Student: The target is a RelE/ParE family toxin of a type II toxin-antitoxin system from Haliscomenobacteraceae, possibly just one domain: MPTRHILITPAAQAGLTQARDYLNERRDGLGDEFINDFLDVVNPLLSFPDLYPPVRGKIRRGIVNRFRYIFTYIVQDDAIVIARVIHGRTNTEYY

The starting binder is a nanobody, numbered sequentially: DVQLQASGGGSVQAGGSLRLSCVASQNIFDFYSMGWYRQVPGSQRERVALIFWDFIDPAGSVEGRFTISRDNAKNSIYLQMNNLKPEDSAVYYCRARFGKEYWGQGTQVTVSS

Modelled complex:
């Protein structure tokens, strides 16, 4: 069995779905590109769980740069737990 | 190197069902995003359903009629297609992604009125 695997919380699943739907509404297929980029940023954590910097306590944060999304995660004994997927703040989202 | 073999396509009347299968050359499901795409001539491939880790993400256009699943013991993913419509006619492709993309050969689905 692999020594480490990835779990995704309901909150992070909702964040992924919201991001994909938002981006697809702006342009066909853009949300699918976001999902691919997210996976490319997350999958290295299987080998390098501490790759991205801590932000508070055990919580670490990675960035999906092209789309200005962030995700937070926690390293547990045999799992990487993705806790949140959140759009980085922009002026257009508040107005 | 990952090889994917898709099968299960065919001709069916509208309202019918088909089950597509995709067999991988090795057990990859713990690390790879797996999915089904479809393409009609002259168009780009369209995502039908994606599965990775414990997340399943069906396309809105087929939500409720198609179900993606996997069987790690058989190195396979499946697409159960119910209540098929003529608009579902396309070549269906299996995809695996872990940084690099791997595509199976397509399997034709044809839905008659």
């Amino acid at each position: 069995m692999p020594t480490r695997h990835i779990l995704i919380t309901p909150a992070a699943q909702a964040g992924l779905t919201q991001a994909r739907d938002y981006l697809n509404e702006r342009r066909d297929g853009l949300g699918d590109e976001f999902i691919n980029d997210f996976l490319d940023v997350v999958n290295p954590l299987l080998s390098f769980p501490d790759l991205y910097p801590p932000v508070r306590g055990k919580i670490r944060r990675g960035i999906v740069n092209r789309f200005r999304y962030i995700f937070t995660y926690i390293v547990q004994d045999d799992a990487i737990v993705i806790a949140r997927v959140i759009h980085g703040r922009t002026n257009t989202e508040y107005y | 190197d990952v090889q994917l073999q898709a099968s299960g396509g065919g001709s069916v009347q509208a309202g019918g069902s088909l089950r597509l299968s995709c067999v991988a050359s090795q057990n990859i499901f713990d690390f790879y995003s797996m999915g089904w795409y479809r393409q009609v001539p002259g168009s780009q491939r369209e995502r039908v359903a994606l599965i990775f880790w414990d997340f399943i993400d069906p396309a809105g256009s087929v939500e409720g009629r198609f179900t993606i699943s996997r069987d790690n013991a058989k190195n396979s993913i499946y697409l159960q297609m119910n209540n098929l419509k003529p608009e579902d006619s396309a070549v269906y492709y299996c995809r695996a992604r872990f940084g690099k993309e791997y595509w199976g050969q397509g399997t034709q689905v044809t839905v008659s009125s």

How does it sit?

Tutor: All structures and binding changes here are a computer model's judgments, not measurements. In CDR2, binder F52 and W53 cover a hydrophobic patch including target I6, I35 and L39, while F55 meets target Q13. In CDR3, R95 hydrogen-bonds to target N36. Salt bridges join binder R47, D57 and R97 to target D32, R20 and D40, respectively.

Student: Would F55Q be a predicted gain or loss for binding?

Tutor: A large loss. The ring that lay against target Q13 becomes a polar amide, and the model can no longer place the binder reliably. Hydrophobic bulk may matter here.

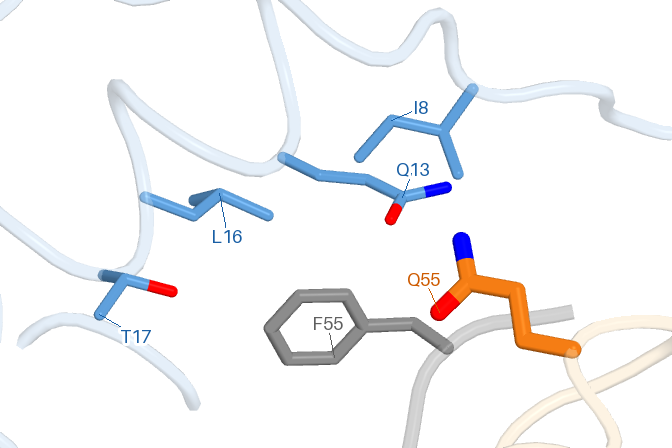
F55Q overlaid on the earlier pose near target I8, Q13, L16 and T17, with the old side chain gray, the new orange and the target blue. These views use one predicted model apiece and draw its polar contacts as dashes; only those that persist from model to model count as bonds in the text.

Student: Does F52M make the binder less effective in the model?

Tutor: No, more effective. Position 52 keeps target L39 and trades I35 for N43, while binder F55 gains I35 and L39. Flexible methionine may let the loop settle better. This becomes the working design.

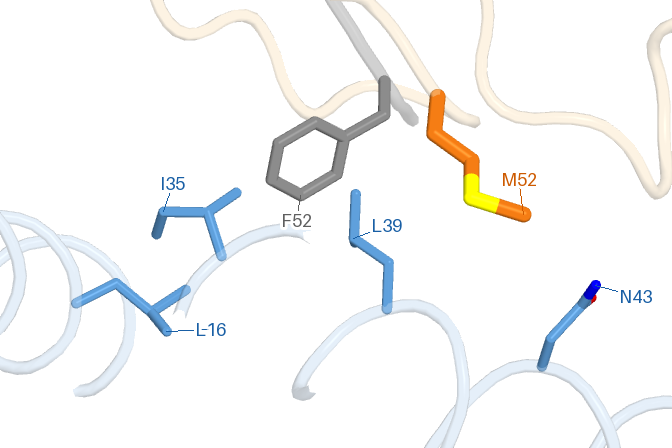
F52M with target L16, I35, L39 and N43.

Student: Is the predicted effect of W53R+R97S on affinity positive, negative or null?

Tutor: Strongly negative, with no dependable pose. Binder W53 covered target I6, I8, L39 and V42, an unwelcoming place for a charge, and serine cannot replace R97's salt bridge to target D40. Either substitution could be responsible.

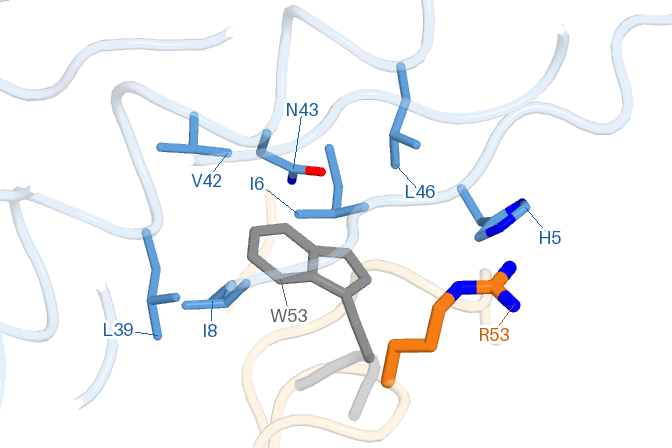
W53R overlaid on the earlier pose near target I6, I8, L39 and V42.

Student: Could F55L give a tighter modelled hold?

Tutor: No, a much looser one, and the placement becomes uncertain. In the working design, F55 touches target I8, Q13, L16, I35 and L39. Leucine is hydrophobic too, so the site seems to need a broad ring.

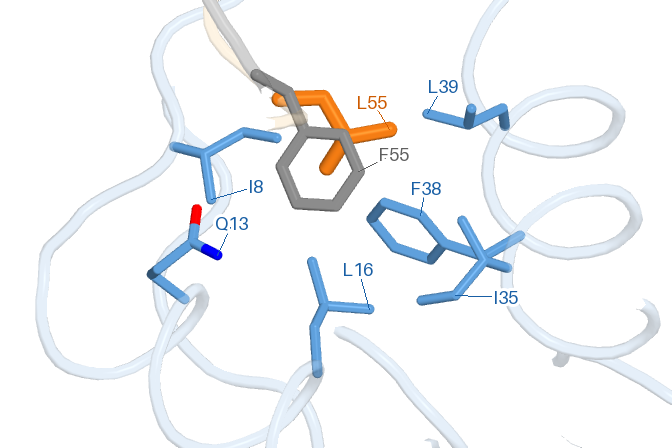
F55L overlaid on the earlier pose near target I8, Q13, L16, I35 and L39.

Student: Is W53T expected to be a gain or a loss?

Tutor: A heavy loss, leaving no trustworthy pose. Threonine is probably too short to span target I6, I8, L39 and V42 as tryptophan does.

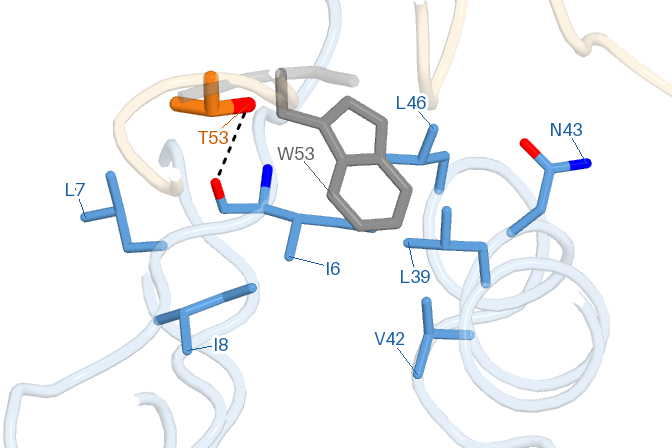
W53T with target I6, I8, L39 and V42.

Student: Does W53G weaken predicted binding?

Tutor: Yes, greatly, and the binder's position is again unresolved. Glycine leaves no side chain to cover that patch and may also loosen CDR2.

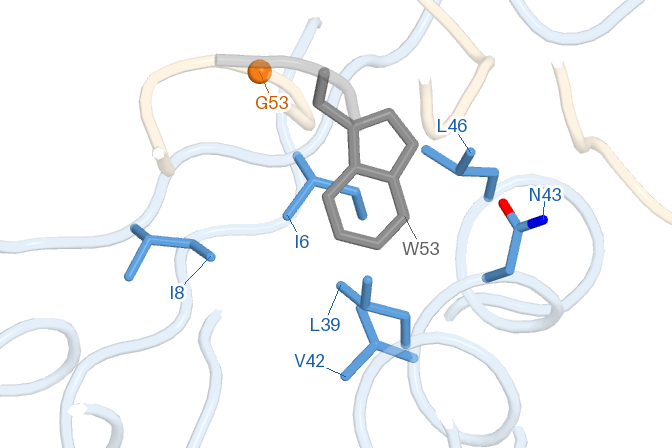
W53G with target I6, I8, L39 and V42.

Student: What is the computed effect of L50Q+R97S?

Tutor: Sharply negative, without a reliable complex. Binder L50, in CDR2, rested against target I35 and L39, which should suit glutamine less well. The salt bridge to target D40 is also given up, so the blame cannot be divided.

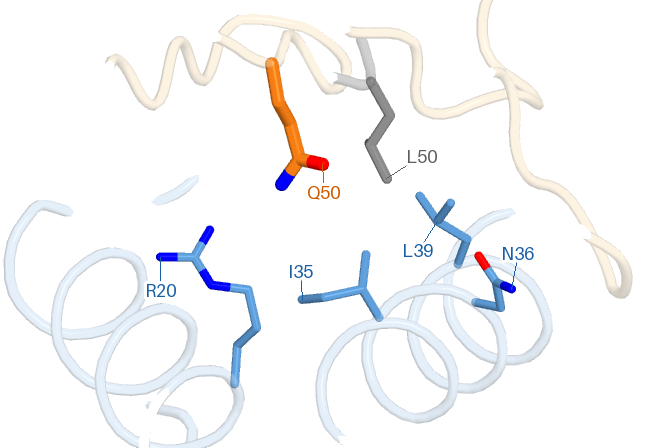
L50Q with target R20, I35, N36 and L39.

Student: Could L50W tighten the predicted hold?

Tutor: No, it loosens considerably. Tryptophan keeps target I35 and reaches D32 and N36, but leaves L39. Binder W53, F55 and D57 also shed contacts, suggesting that the bulk displaces its neighbours.

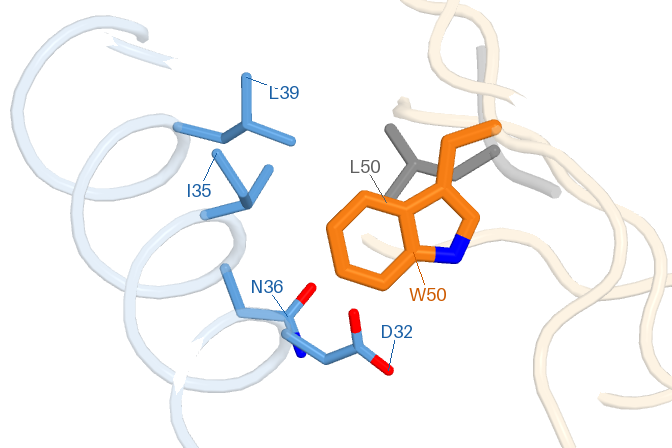
L50W with target D32, I35, N36 and L39.

Student: Would R95L be a gain or a loss in the model?

Tutor: A big loss, with the pose in doubt. Leucine cannot supply arginine's hydrogen bond to target N36, which may help anchor CDR3.

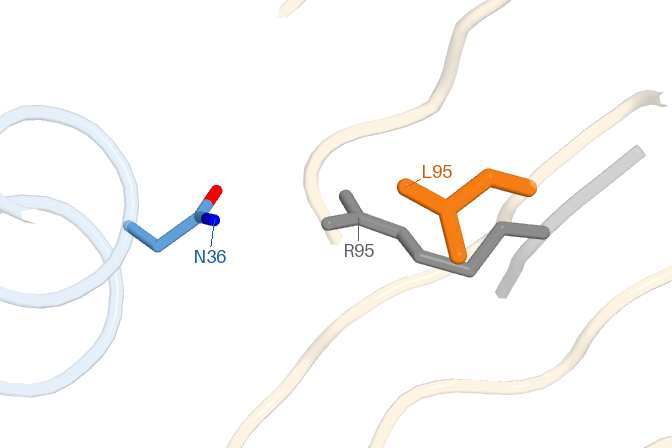
R95L with target N36.

Student: Is D30Q+R97T predicted to make the binder less effective?

Tutor: Yes, far less, and no convincing pose emerges. Binder D30, in CDR1, only grazed target N43 and L46, whereas R97 paired with target D40. Losing that pair is a plausible cause, but this candidate doesn't isolate it.

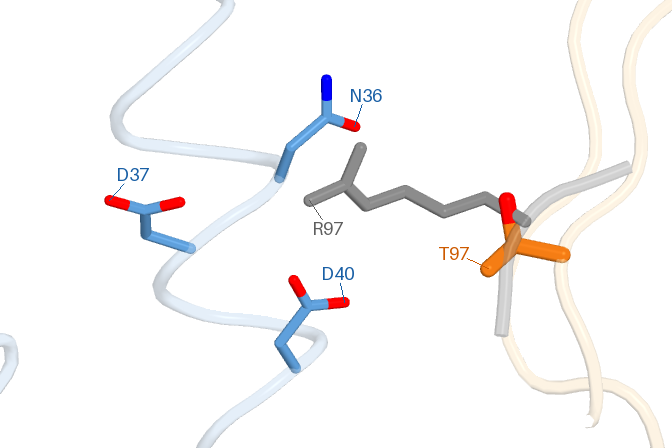
R97T overlaid on the earlier pose near target N36, D37 and D40.

Student: Is the expected effect of W53Y+D54N positive, negative or null?

Tutor: Positive. Tyrosine retains target I6, I8, L39 and V42 and adds a hydrogen bond to N43. Binder D54 merely brushed target L7, but N54 hydrogen-bonds to the backbone of I8 in the target's strand. Binder F55 loses some contacts, yet both substitutions join the working design, their separate contributions unknown.

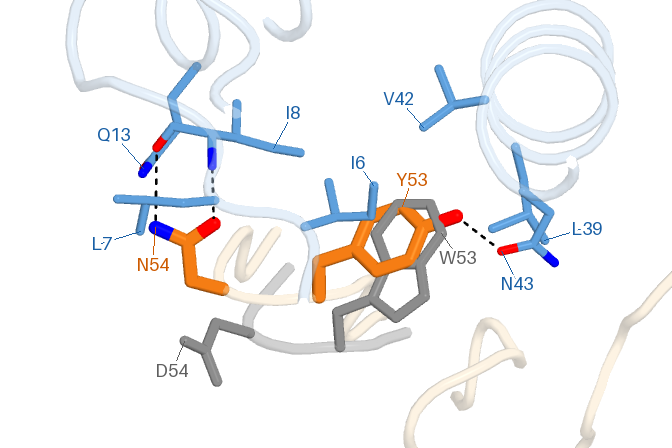
W53Y+D54N with target I6, L7, I8, L39, V42 and N43.

Student: Could F55W give a firmer computed grip?

Tutor: Yes, a firmer one. Phenylalanine was down to target Q13 and L16; tryptophan keeps those and reaches I8 and I35. That fits a preference for broad rings, and it is carried forward.

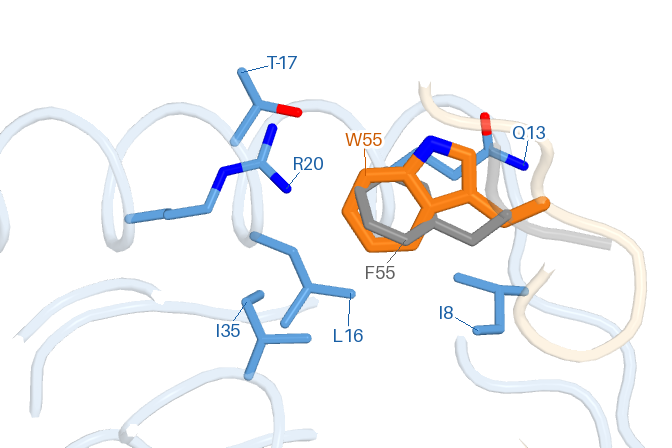
F55W with target I8, Q13, L16 and I35.

Student: Is Y32S a predicted gain or loss?

Tutor: A gain, so it stays. Binder Y32, in CDR1, touched target L39 and N43 and hydrogen-bonded to D40, while serine only skims L39. Binder W55 gains a hydrogen bond to target T17, so perhaps removing bulk lets CDR2 seat better.

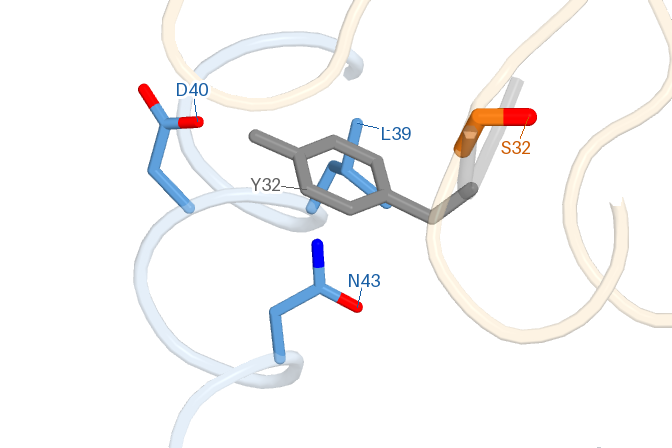
Y32S with target L39, D40 and N43.

Student: Does D30S reduce modelled binding?

Tutor: Yes, substantially. Aspartate only just reached target L46, and serine makes no consistent contact. The damage seems indirect: the hydrogen bonds from binder F31's backbone to target N43 and from R95 to target N36 disappear, and binder D57 approaches the like-charged target D32.

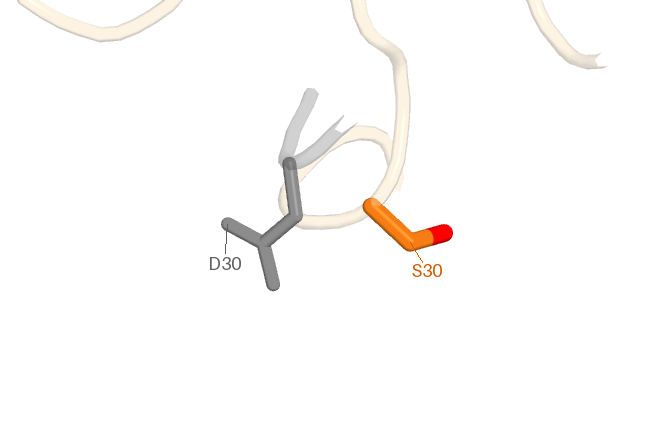
D30S, with no target residue close enough to draw.

Student: What is the predicted effect of D57E+P58L?

Tutor: About null. Glutamate preserves the salt bridge to target R20 and hydrogen-bonds to T17, but binder W55 loses its own bond to T17. Leucine gives up proline's faint contact with R20. The changes may cancel, and neither is kept.

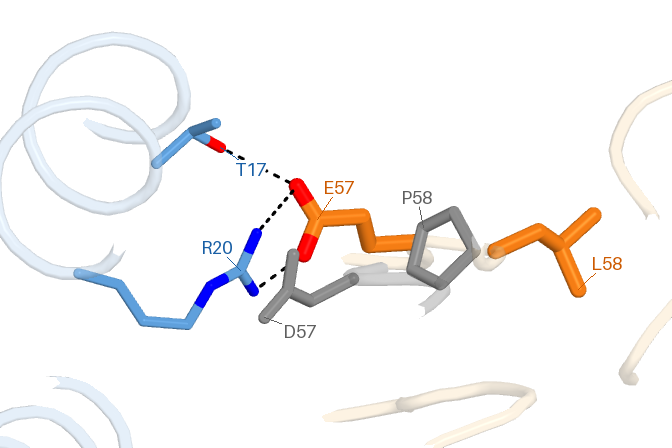
D57E+P58L with target T17 and R20.

Student: Could F98N tighten the expected hold?

Tutor: Yes, it does, and it is kept. Neither side chain at this CDR3 position touches the target consistently. Elsewhere, binder R47 gains contact with target R20 and W55 with I8, while F31 and M52 lose contacts. These shifts don't clearly explain the result.

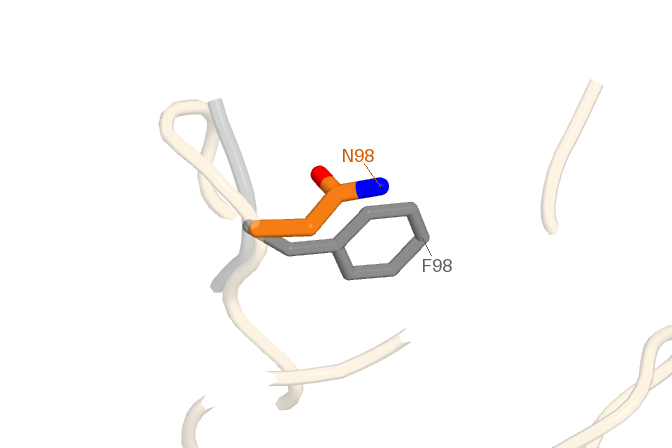
F98N, with no target residue close enough to draw.

Student: Which design comes out best overall?

Tutor: The one carrying Y32S+F52M+W53Y+D54N+F55W+F98N, with a confidently modelled interface and far better predicted binding than the start: DVQLQASGGGSVQAGGSLRLSCVASQNIFDFSSMGWYRQVPGSQRERVALIMYNWIDPAGSVEGRFTISRDNAKNSIYLQMNNLKPEDSAVYYCRARNGKEYWGQGTQVTVSS

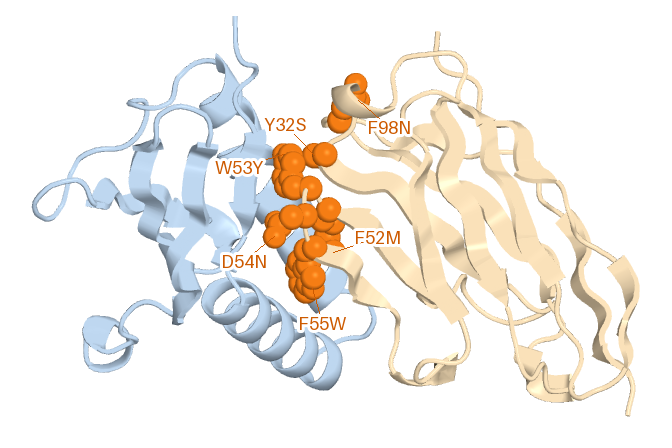
The final complex, with the target pale blue, the binder pale orange and side chains differing from the start as orange spheres.

Student: So what does this target want from a binder?

Tutor: The predictions favor a CDR2 that covers the hydrophobic surface between the target's strand and helices. That means aromatics at binder 53 and 55: tyrosine against target I6 and L39, bonding to N43, and tryptophan against I8, Q13 and L16. Moderately sized hydrophobic side chains suit 50 and 52, and asparagine at 54 can bond to the strand's backbone.

Around that core, they favor an acid at binder 57 for target R20, and arginines at 47, 95 and 97 for target D32, N36 and D40, though R47 is never varied and R97 never alone. Serine at 32 and asparagine at 98 do better than the original rings.

They disfavor small or nonaromatic residues at 53 and 55, tryptophan at 50, leucine at 95, and serine in place of D30, even though that aspartate hardly meets the target.